Designing a minibinder for an Aha1-like bacterial protein

The target is an Activator of Hsp90 ATPase homologue 1/2-like C-terminal domain-containing protein from Actinomycetota, or possibly one domain of it. Its binding site is mostly helical, with contributions from strands and loops.

Target sequence: MPRVTKRLGEVLRDGDRVGTRYERILAHPPAKVWRAITESGHLRHWFPADILGERRAGAEIRFRFWPEAVEQASAELTEMEVDLEDPELPGRILAWEPPCLFEFLWDDEHLRFELFAEESGTRLVCTVWFGTPGPHGISGTATGYHVCLDELVDSLDGRPIDMPDPDEVAQLRRRYTEAVGATSV

Starting binder, 66 residues in three helices: MERVSEEKAEEIYEVLREFLESPGLIGFWFGERMFRYIAEELDFSEEDEERLEEIFREASRRRFRR

In silico complex, binder last:
């Protein structure tokens, strides 16, 4: 029933940077989890964009939003007369070590995926360093990654991916807001 | 299905605004998914639907304007 992991990602601070570290325990071998976080057919179930370009450390890459996401956004933005010129963002791979380490920059955020083989599966650790906070801080983005990682788990487990109850999402965001405040500087 | 109360609508607006106005694309993308879910699944008054649309427009203009 509930697909939202109850345990929050750990809030991290490094100088002026704020981030979150998430952990998910998966009943799938590292090679399968690796495909789910790197291949287009899997990415579209949990991540908003495809990753285009050479897969190696240091490579400049592009993130292209899935056509269905662009089509839906374009219809709404067309009614508002907003012009979508390019649905791609630049990025860069920082580390590429199949099947255990994938690290990259996208948007103004830094993502690091680490996969550890376990006796009967994989422990996935995702560390995100956020960019400049918006007017509401980083708790919305932290919540977004939390839910997307739950969708990754659901996809790997063959469960349907559905929007969680908005009340559950709101509660999760409030918990992240409190967690960020509790680690105050 | 009951009409969303004014108090509940206001809570939903706050949450939606927080996602759509997030600095990262994940927050915005998730906010867009919430907007669509809300528009399709909840019974909002015409006035509240217009507020939802305005929130989305403002956030989108900020995100996509160069």
């Amino acid at each position: 029933m509930p697909r939202v992991t109850k345990r929050l990602g750990e809030v991290l601070r490094d100088g002026d940077r704020v981030g979150t570290r998430y952990e998910r325990i998966l009943a799938h071998p590292p090679a399968k989890v690796w495909r789910a976080i790197t291949e287009s057919g899997h990415l579209r179930h949990w991540f908003p964009a495809d990753i285009l370009g050479e897969r190696r450390a240091g490579a400049e890459i592009r993130f292209r939003f899935w056509p269905e996401a662009v089509e839906q956004a374009s219809a709404e933005l067309t009614e508002m007369e907003v012009d979508l010129e390019d649905p791609e963002l630049p990025g860069r791979i920082l580390a590429w070590e199949p099947p255990c380490l994938f690290e990259f920059l996208w948007d103004d955020e830094h993502l690091r995926f680490e996969l550890f083989a376990e006796e009967s599966g994989t422990r996935l650790v995702c560390t995100v360093w956020f960019g400049t906070p918006g007017p509401h801080g980083i708790s919305g983005t932290a919540t977004g990654y939390h839910v997307c990682l739950d969708e990754l788990v659901d996809s790997l487990d063959g469960r349907p991916i559905d929007m969680p109850d908005p009340d559950e999402v709101a509660q999760l965001r409030r918990r992240y807001t409190e967690a960020v405040g509790a680690t105050s500087v | 299905m009951e009409r969303v109360s004014e108090e509940k609508a206001e809570e939903i607006y706050e949450v939606l605004r927080e996602f759509l106005e997030s600095p990262g694309l994940i927050g915005f993308w998730f906010g867009e998914r919430m907007f669509r879910y809300i528009a399709e699944e909840l019974d909002f008054s015409e006035e509240d639907e217009e507020r939802l649309e305005e929130i989305f427009r403002e956030a989108s203009r900020r995100r996509f304007r160069r």

Every structure and binding outcome here is computed, not measured. Each step mutates the incumbent, the best design so far, and is judged against it. Residues belong to the binder unless marked as the target's.

1. Problem: Loop residue P23 rests against target T132 and P133. Say what P23R does to the interaction. Solution: It is predicted to loosen it greatly, and the incumbent stays. The variant cannot be placed reliably. Proline's rigid ring may shape this loop in a way that flexible, charged arginine cannot.

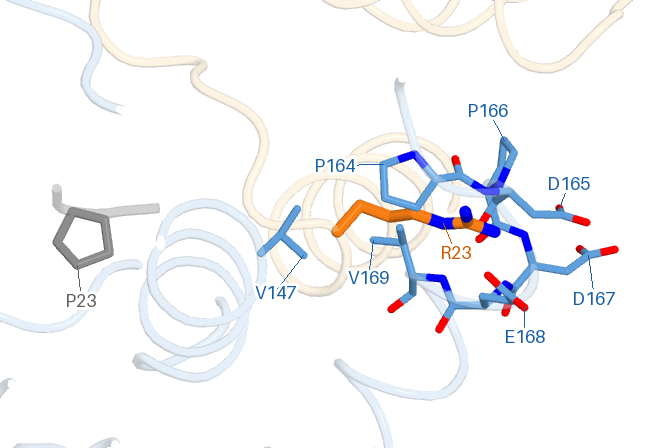
P23R laid onto the earlier design's pose near target V147 and P164 to V169, with the old side chain gray, the new one orange and target residues blue. Only one of the repeated predictions is pictured each time, with dashes for its possible hydrogen bonds; the text goes by what most predictions agree on, which may be fewer bonds.

2. Problem: F30 in helix 2 lies against target V147, M163, P164 and V169, while R57 in helix 3 grazes target M80. Is the binder improved by F30K+R57T? Solution: It appears not; predicted binding worsens, and both are dropped. No dependable pose emerges. Putting lysine's charge in a hydrophobic patch is the likelier culprit, though neither mutation is tested alone.

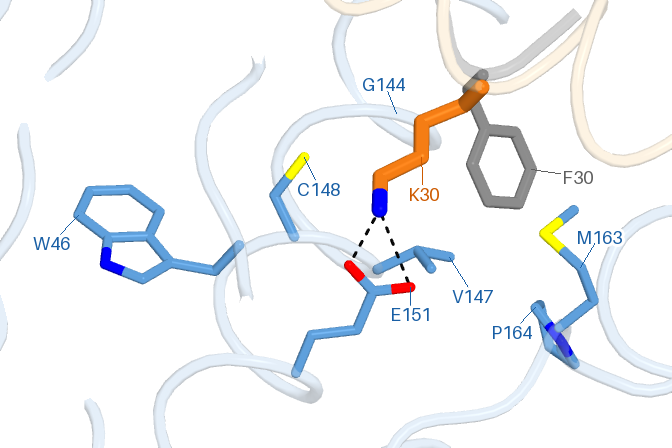
F30K with target V147, C148, M163 and P164.

3. Problem: Loop residue S22 brushes target G140 and T141, and R62 in helix 3 has no steady target contact. Is S22T+R62F likely to gain or lose affinity? Solution: It is predicted to lose affinity and is discarded. Its placement is uncertain, and the sparse original contacts do not explain the loss.

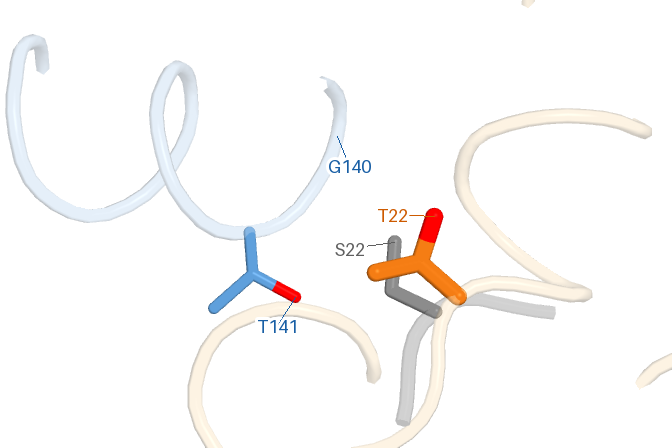
S22T with target G140 and T141.

4. Problem: F19 in helix 1 touches target G140, T143 and V169. May I ask whether F19L is bad news for binding? Solution: No, it is predicted to be good news, and becomes the incumbent. L19 retains only target G140, and L25 loses its backbone hydrogen bond to target D107. Lost contacts do not explain a gain, but a smaller hydrophobic side chain may let the helices settle better.

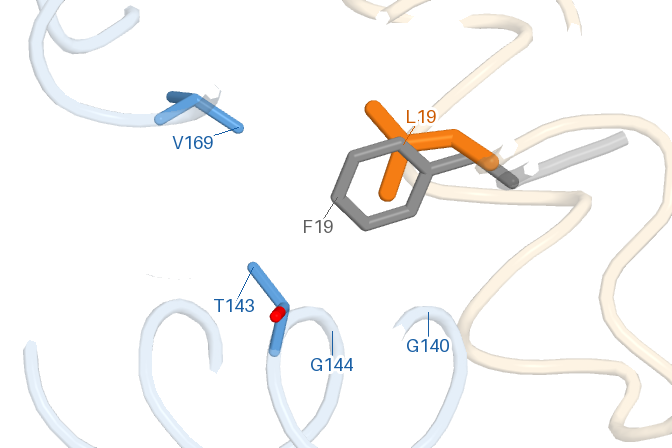
F19L with target G140, T143, G144 and V169.

5. Problem: I26 in helix 2 sits among target F47, P48, W106, G144, Y145 and C148. What's the binding outcome of I26M? Solution: A predicted improvement, carried forward. M26 keeps these neighbours except target W106. Unbranched, flexible methionine probably follows this hydrophobic pocket's shape better than isoleucine.

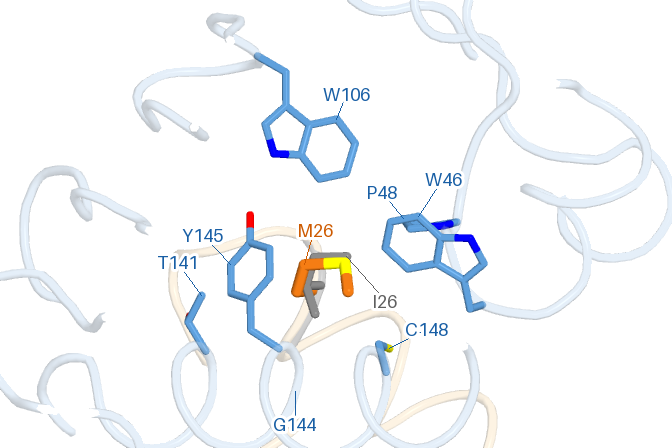
I26M with target P48, W106, G144, Y145 and C148.

6. Problem: S22 now leans on target G140. Say what S22N does to the interaction. Solution: It loosens it sharply in the prediction, so serine stays. With no trustworthy pose, the cause is unclear; the larger amide may not suit the loop as it sits in this design.

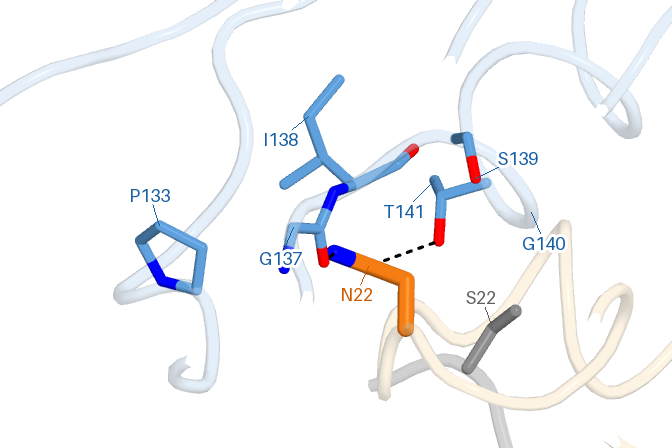
S22N with target P133 and G137 to T141.

7. Problem: R33 in helix 2 forms a salt bridge with target E151 and lies along target M163. Is the binder improved by R33I? Solution: It appears not; predicted binding is far worse, and arginine stays. The pose becomes uncertain. Isoleucine cannot pair with glutamate, which probably removes an anchor.

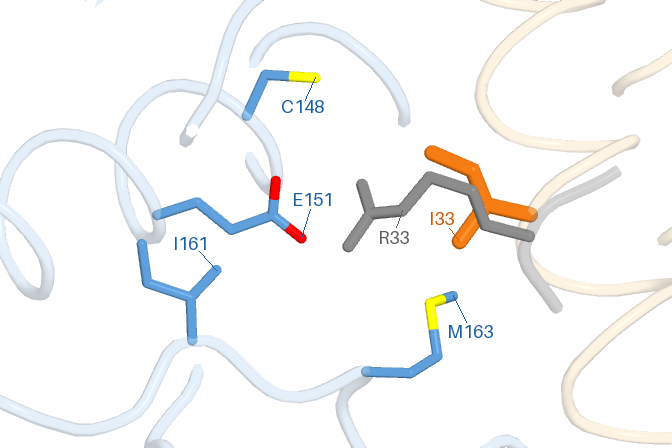
R33I with target C148, E151, I161 and M163.

8. Problem: E21 in helix 1 hydrogen-bonds to target H136, Y37 in helix 2 touches target M163 and P166, and F64 in helix 3 touches target L77. Is E21M+Y37W+F64S likely to gain or lose affinity? Solution: It is predicted to lose a great deal and is rejected. The binder shifts. M21 meets target H136 without the hydrogen bond, W37 keeps tyrosine's partners, and S64 only skims target E79. Losing the polar bond or the hydrophobic ring could each contribute.

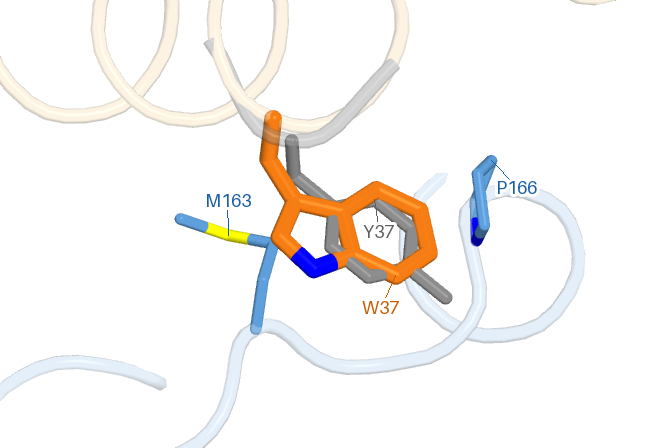
Y37W with target M163 and P166.

9. Problem: R33 still pairs with target E151 beside target M163. Is R33M bad news for binding? Solution: Yes, very bad news by prediction, and the incumbent stands. Again no reliable pose emerges. Methionine is long and flexible but uncharged, so the failure of both replacements suggests that the positive charge matters.

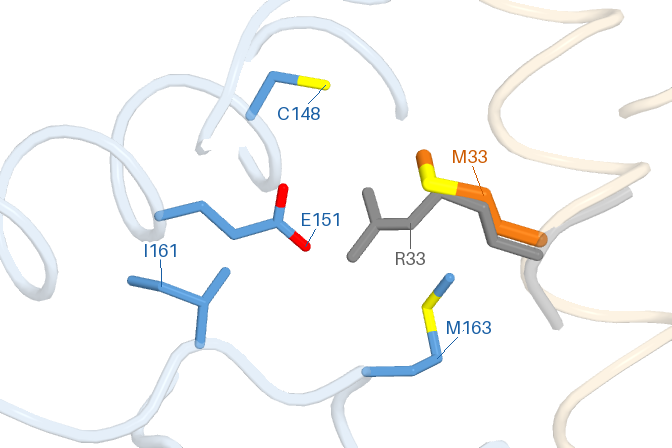
R33M with target C148, E151, I161 and M163.

10. Problem: In helix 2, L25 contacts target F65, L89, W106 and D107, while E32 grazes target Q72 and A73. What's the binding outcome of L25P+E32M? Solution: A computed improvement, and both are kept. P25 trades target F65 for target E109, and M32 has no steady contact. E11 gains a salt bridge to target R174. Proline is well suited to the start of a helix and may stiffen this one, though its share of the gain is unknown.

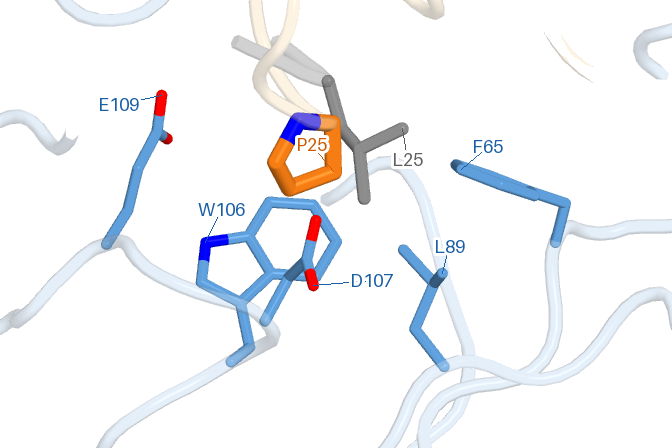
L25P with target F65, L89, W106, D107 and E109.

11. Problem: R33 pairs with target E151, R36 in helix 2 touches target Q72, and loop residue L42 touches target P166. Say what R33K+R36L+L42A does to the interaction. Solution: Nothing notable; the predicted interaction holds, and the incumbent stays. K33 preserves the salt bridge, supporting the idea that charge counts here. L36 adds target A73, while the shorter A42 loses its contact.

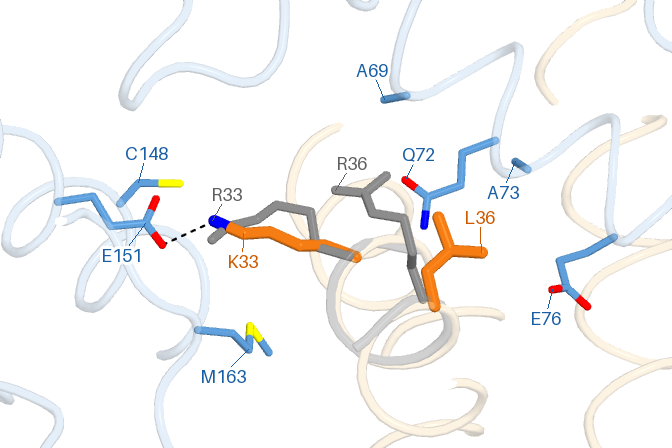
R36L and R33K with target Q72, A73, E151 and M163.

12. Problem: F64 now rests on target V82 and L84. Is the binder improved by F64L? Solution: It appears not; predicted binding hardly changes, so phenylalanine stays. L64 still reaches target V82, suggesting that a smaller hydrophobic residue suffices in this design.

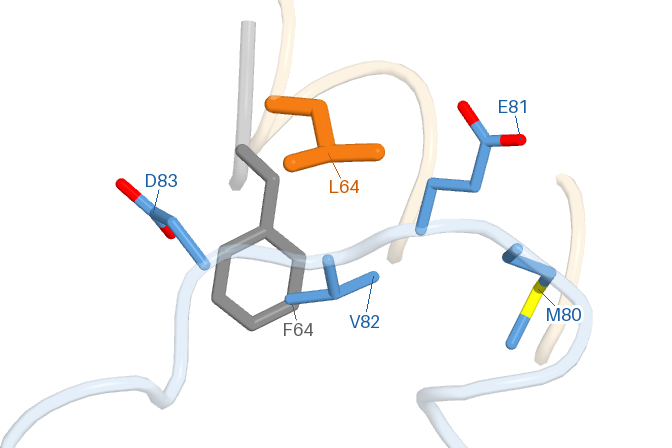
F64L, with the old binder laid onto the new pose, near target M80 to D83.

13. Problem: E11 in helix 1 touches target A170 and pairs with target R174, close to the like-charged target D167. M34 in helix 2 contacts target M163 and P166. Is E11D+M34L likely to gain or lose affinity? Solution: Likely neither; predicted affinity holds, and neither is adopted. D11 loses target A170 but keeps both charged neighbours, and L34 keeps methionine's partners. Both swaps largely preserve the chemistry.

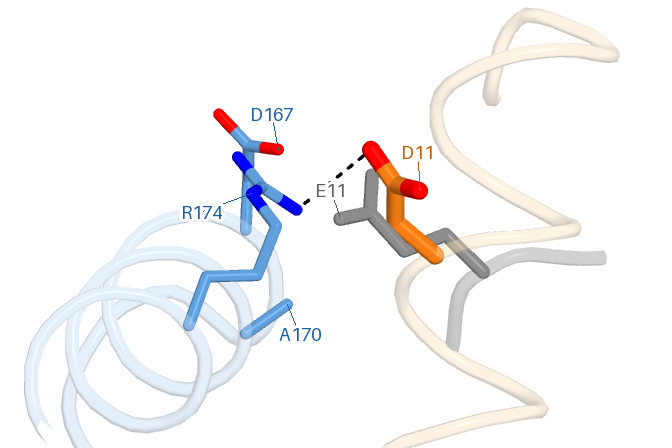
E11D with target D167, A170 and R174.

14. Problem: E18 in helix 1 touches target H136, pairs with target R173 and hydrogen-bonds to the backbone of target G140. S22 skims target T141. Is E18L+S22H bad news for binding? Solution: Yes, the predicted loss is large, and both are dropped. L18 stays against target H136 and R173 but forms neither polar bond. H22 hydrogen-bonds to the backbone of target G137. The missing salt bridge is a plausible cause, though histidine's bulk may also hurt.

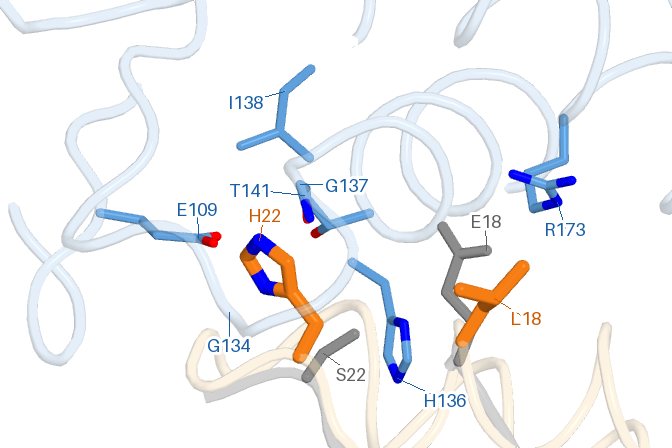
E18L and S22H with target H136, G137, T141 and R173.

15. Problem: G27 in helix 2 just reaches target T141, and R63 in helix 3 has no steady target contact. What's the binding outcome of G27V+R63W? Solution: A predicted improvement, giving a new incumbent. V27 nestles against target T141, G144 and Y145, and W63 meets target L89. Both add hydrophobic surface where there was little contact, so either could be responsible.

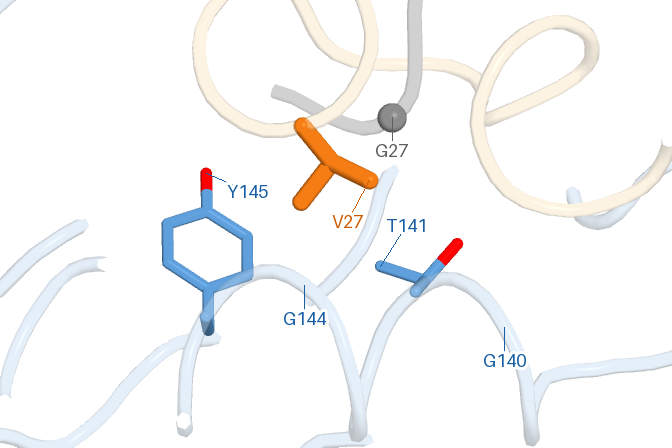
G27V with target G140, T141, G144 and Y145.

16. Problem: V15 in helix 1 touches target V169, A170 and R173, S22 hydrogen-bonds to target T141, and L42 brushes target P166. Say what V15I+S22N+L42F does to the interaction. Solution: It is predicted to tighten it, and all three are kept. I15 retains valine's partners, N22 hydrogen-bonds to the backbone of target G134, and F42 settles against target P166. Larger hydrophobic groups may fill space better. S22N fared badly alone in step 6, so either its surroundings now suit it or its companions outweigh its cost.

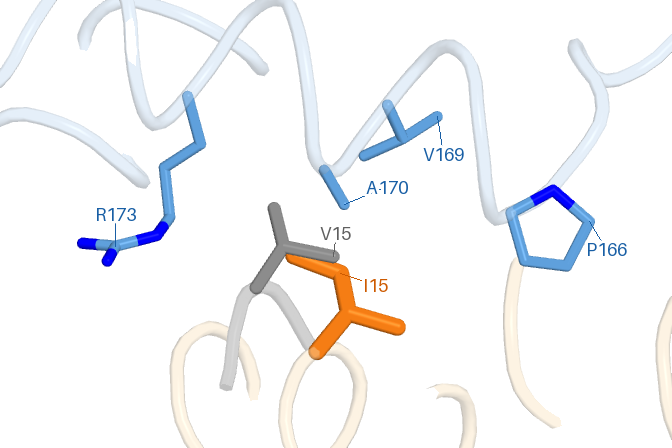
V15I with target P166, V169, A170 and R173.

17. Problem: Y37 lies against target M163 and P166. Is the binder improved by Y37F? Solution: It appears not; computed binding is about the same, and tyrosine stays. F37 keeps both partners, suggesting that the ring makes the contact and the hydroxyl adds little.

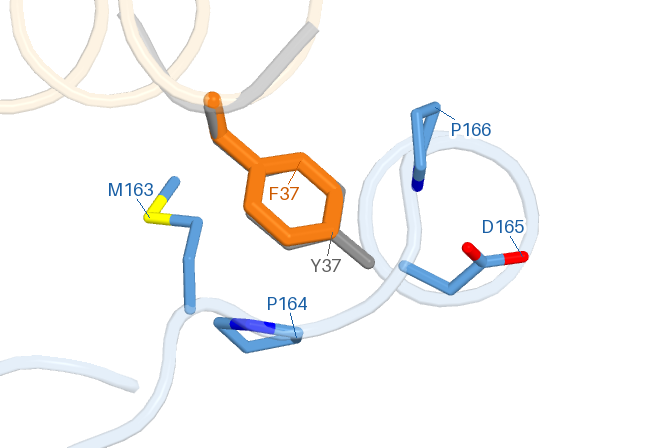
Y37F with target M163 to P166.

18. Problem: M34 contacts target M163, P166 and V169, while F64 contacts target L77, L84 and P87. Is M34V+F64L likely to gain or lose affinity? Solution: It is predicted to lose heavily and is rejected. V34 reaches only target M163, L64 merely grazes target D83 and E85, and the hydrogen bonds from E21 and N22 disappear. Since F64L was tolerated earlier, suspicion falls on the short, branched valine, although F64 may matter more in this design.

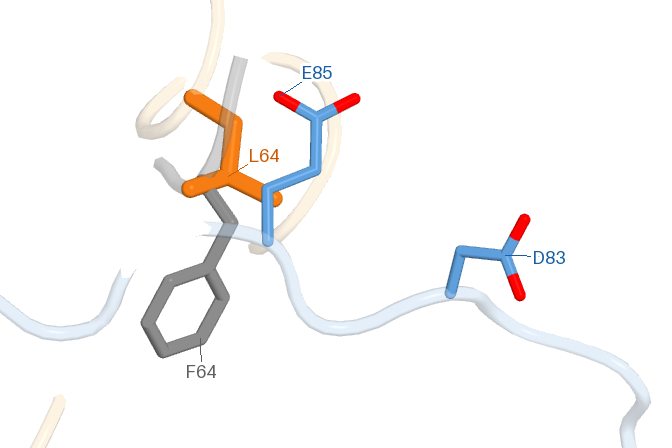
F64L, with the old binder laid onto the new pose, near target D83 and E85.

The best design is the incumbent from step 16, carrying V15I+F19L+S22N+L25P+I26M+G27V+E32M+L42F+R63W. It is predicted to bind far better than the start, with a confidently modelled interface.

Final sequence: MERVSEEKAEEIYEILRELLENPGPMVFWFGMRMFRYIAEEFDFSEEDEERLEEIFREASRRWFRR

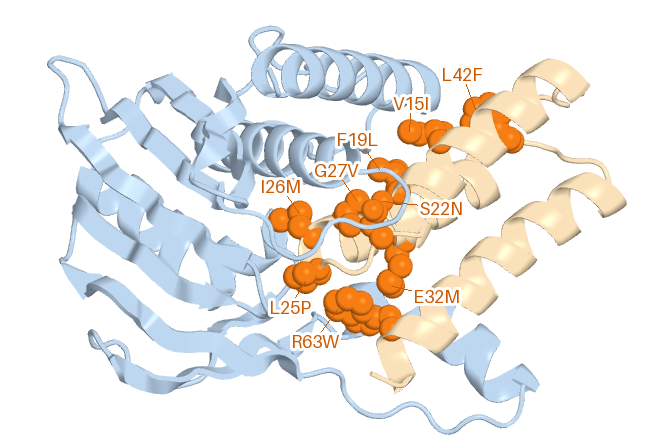
The whole final complex, with the target pale blue, the binder pale orange and side chains that differ from the start as orange spheres.

The predictions favor a hydrophobic face on helix 2. Methionine at 26 fits the pocket around target F47, P48, Y145 and C148, and phenylalanine at 30 covers target V147 and M163. Methionine or leucine at 34 and an aromatic ring at 37 suit target M163 and P166. On helix 1, leucine is preferred to phenylalanine at 19. I15, P25, V27, F42 and W63 extend the nonpolar contact, though each arrived with other mutations.

Around this core, the predictions favor a positive charge at 33 for target E151 and proline at 23. Less certainly, they favor glutamates at 18 and 21 for target R173 and H136, and a large hydrophobic residue at 64. They argue against uncharged hydrophobic residues at 33 and arginine at 23 and, on the evidence of combined mutations, against a charge at 30 or shrinking 34 and 64 together. Position 22 calls for caution, since the same mutation appears in both a predicted loss and a predicted gain.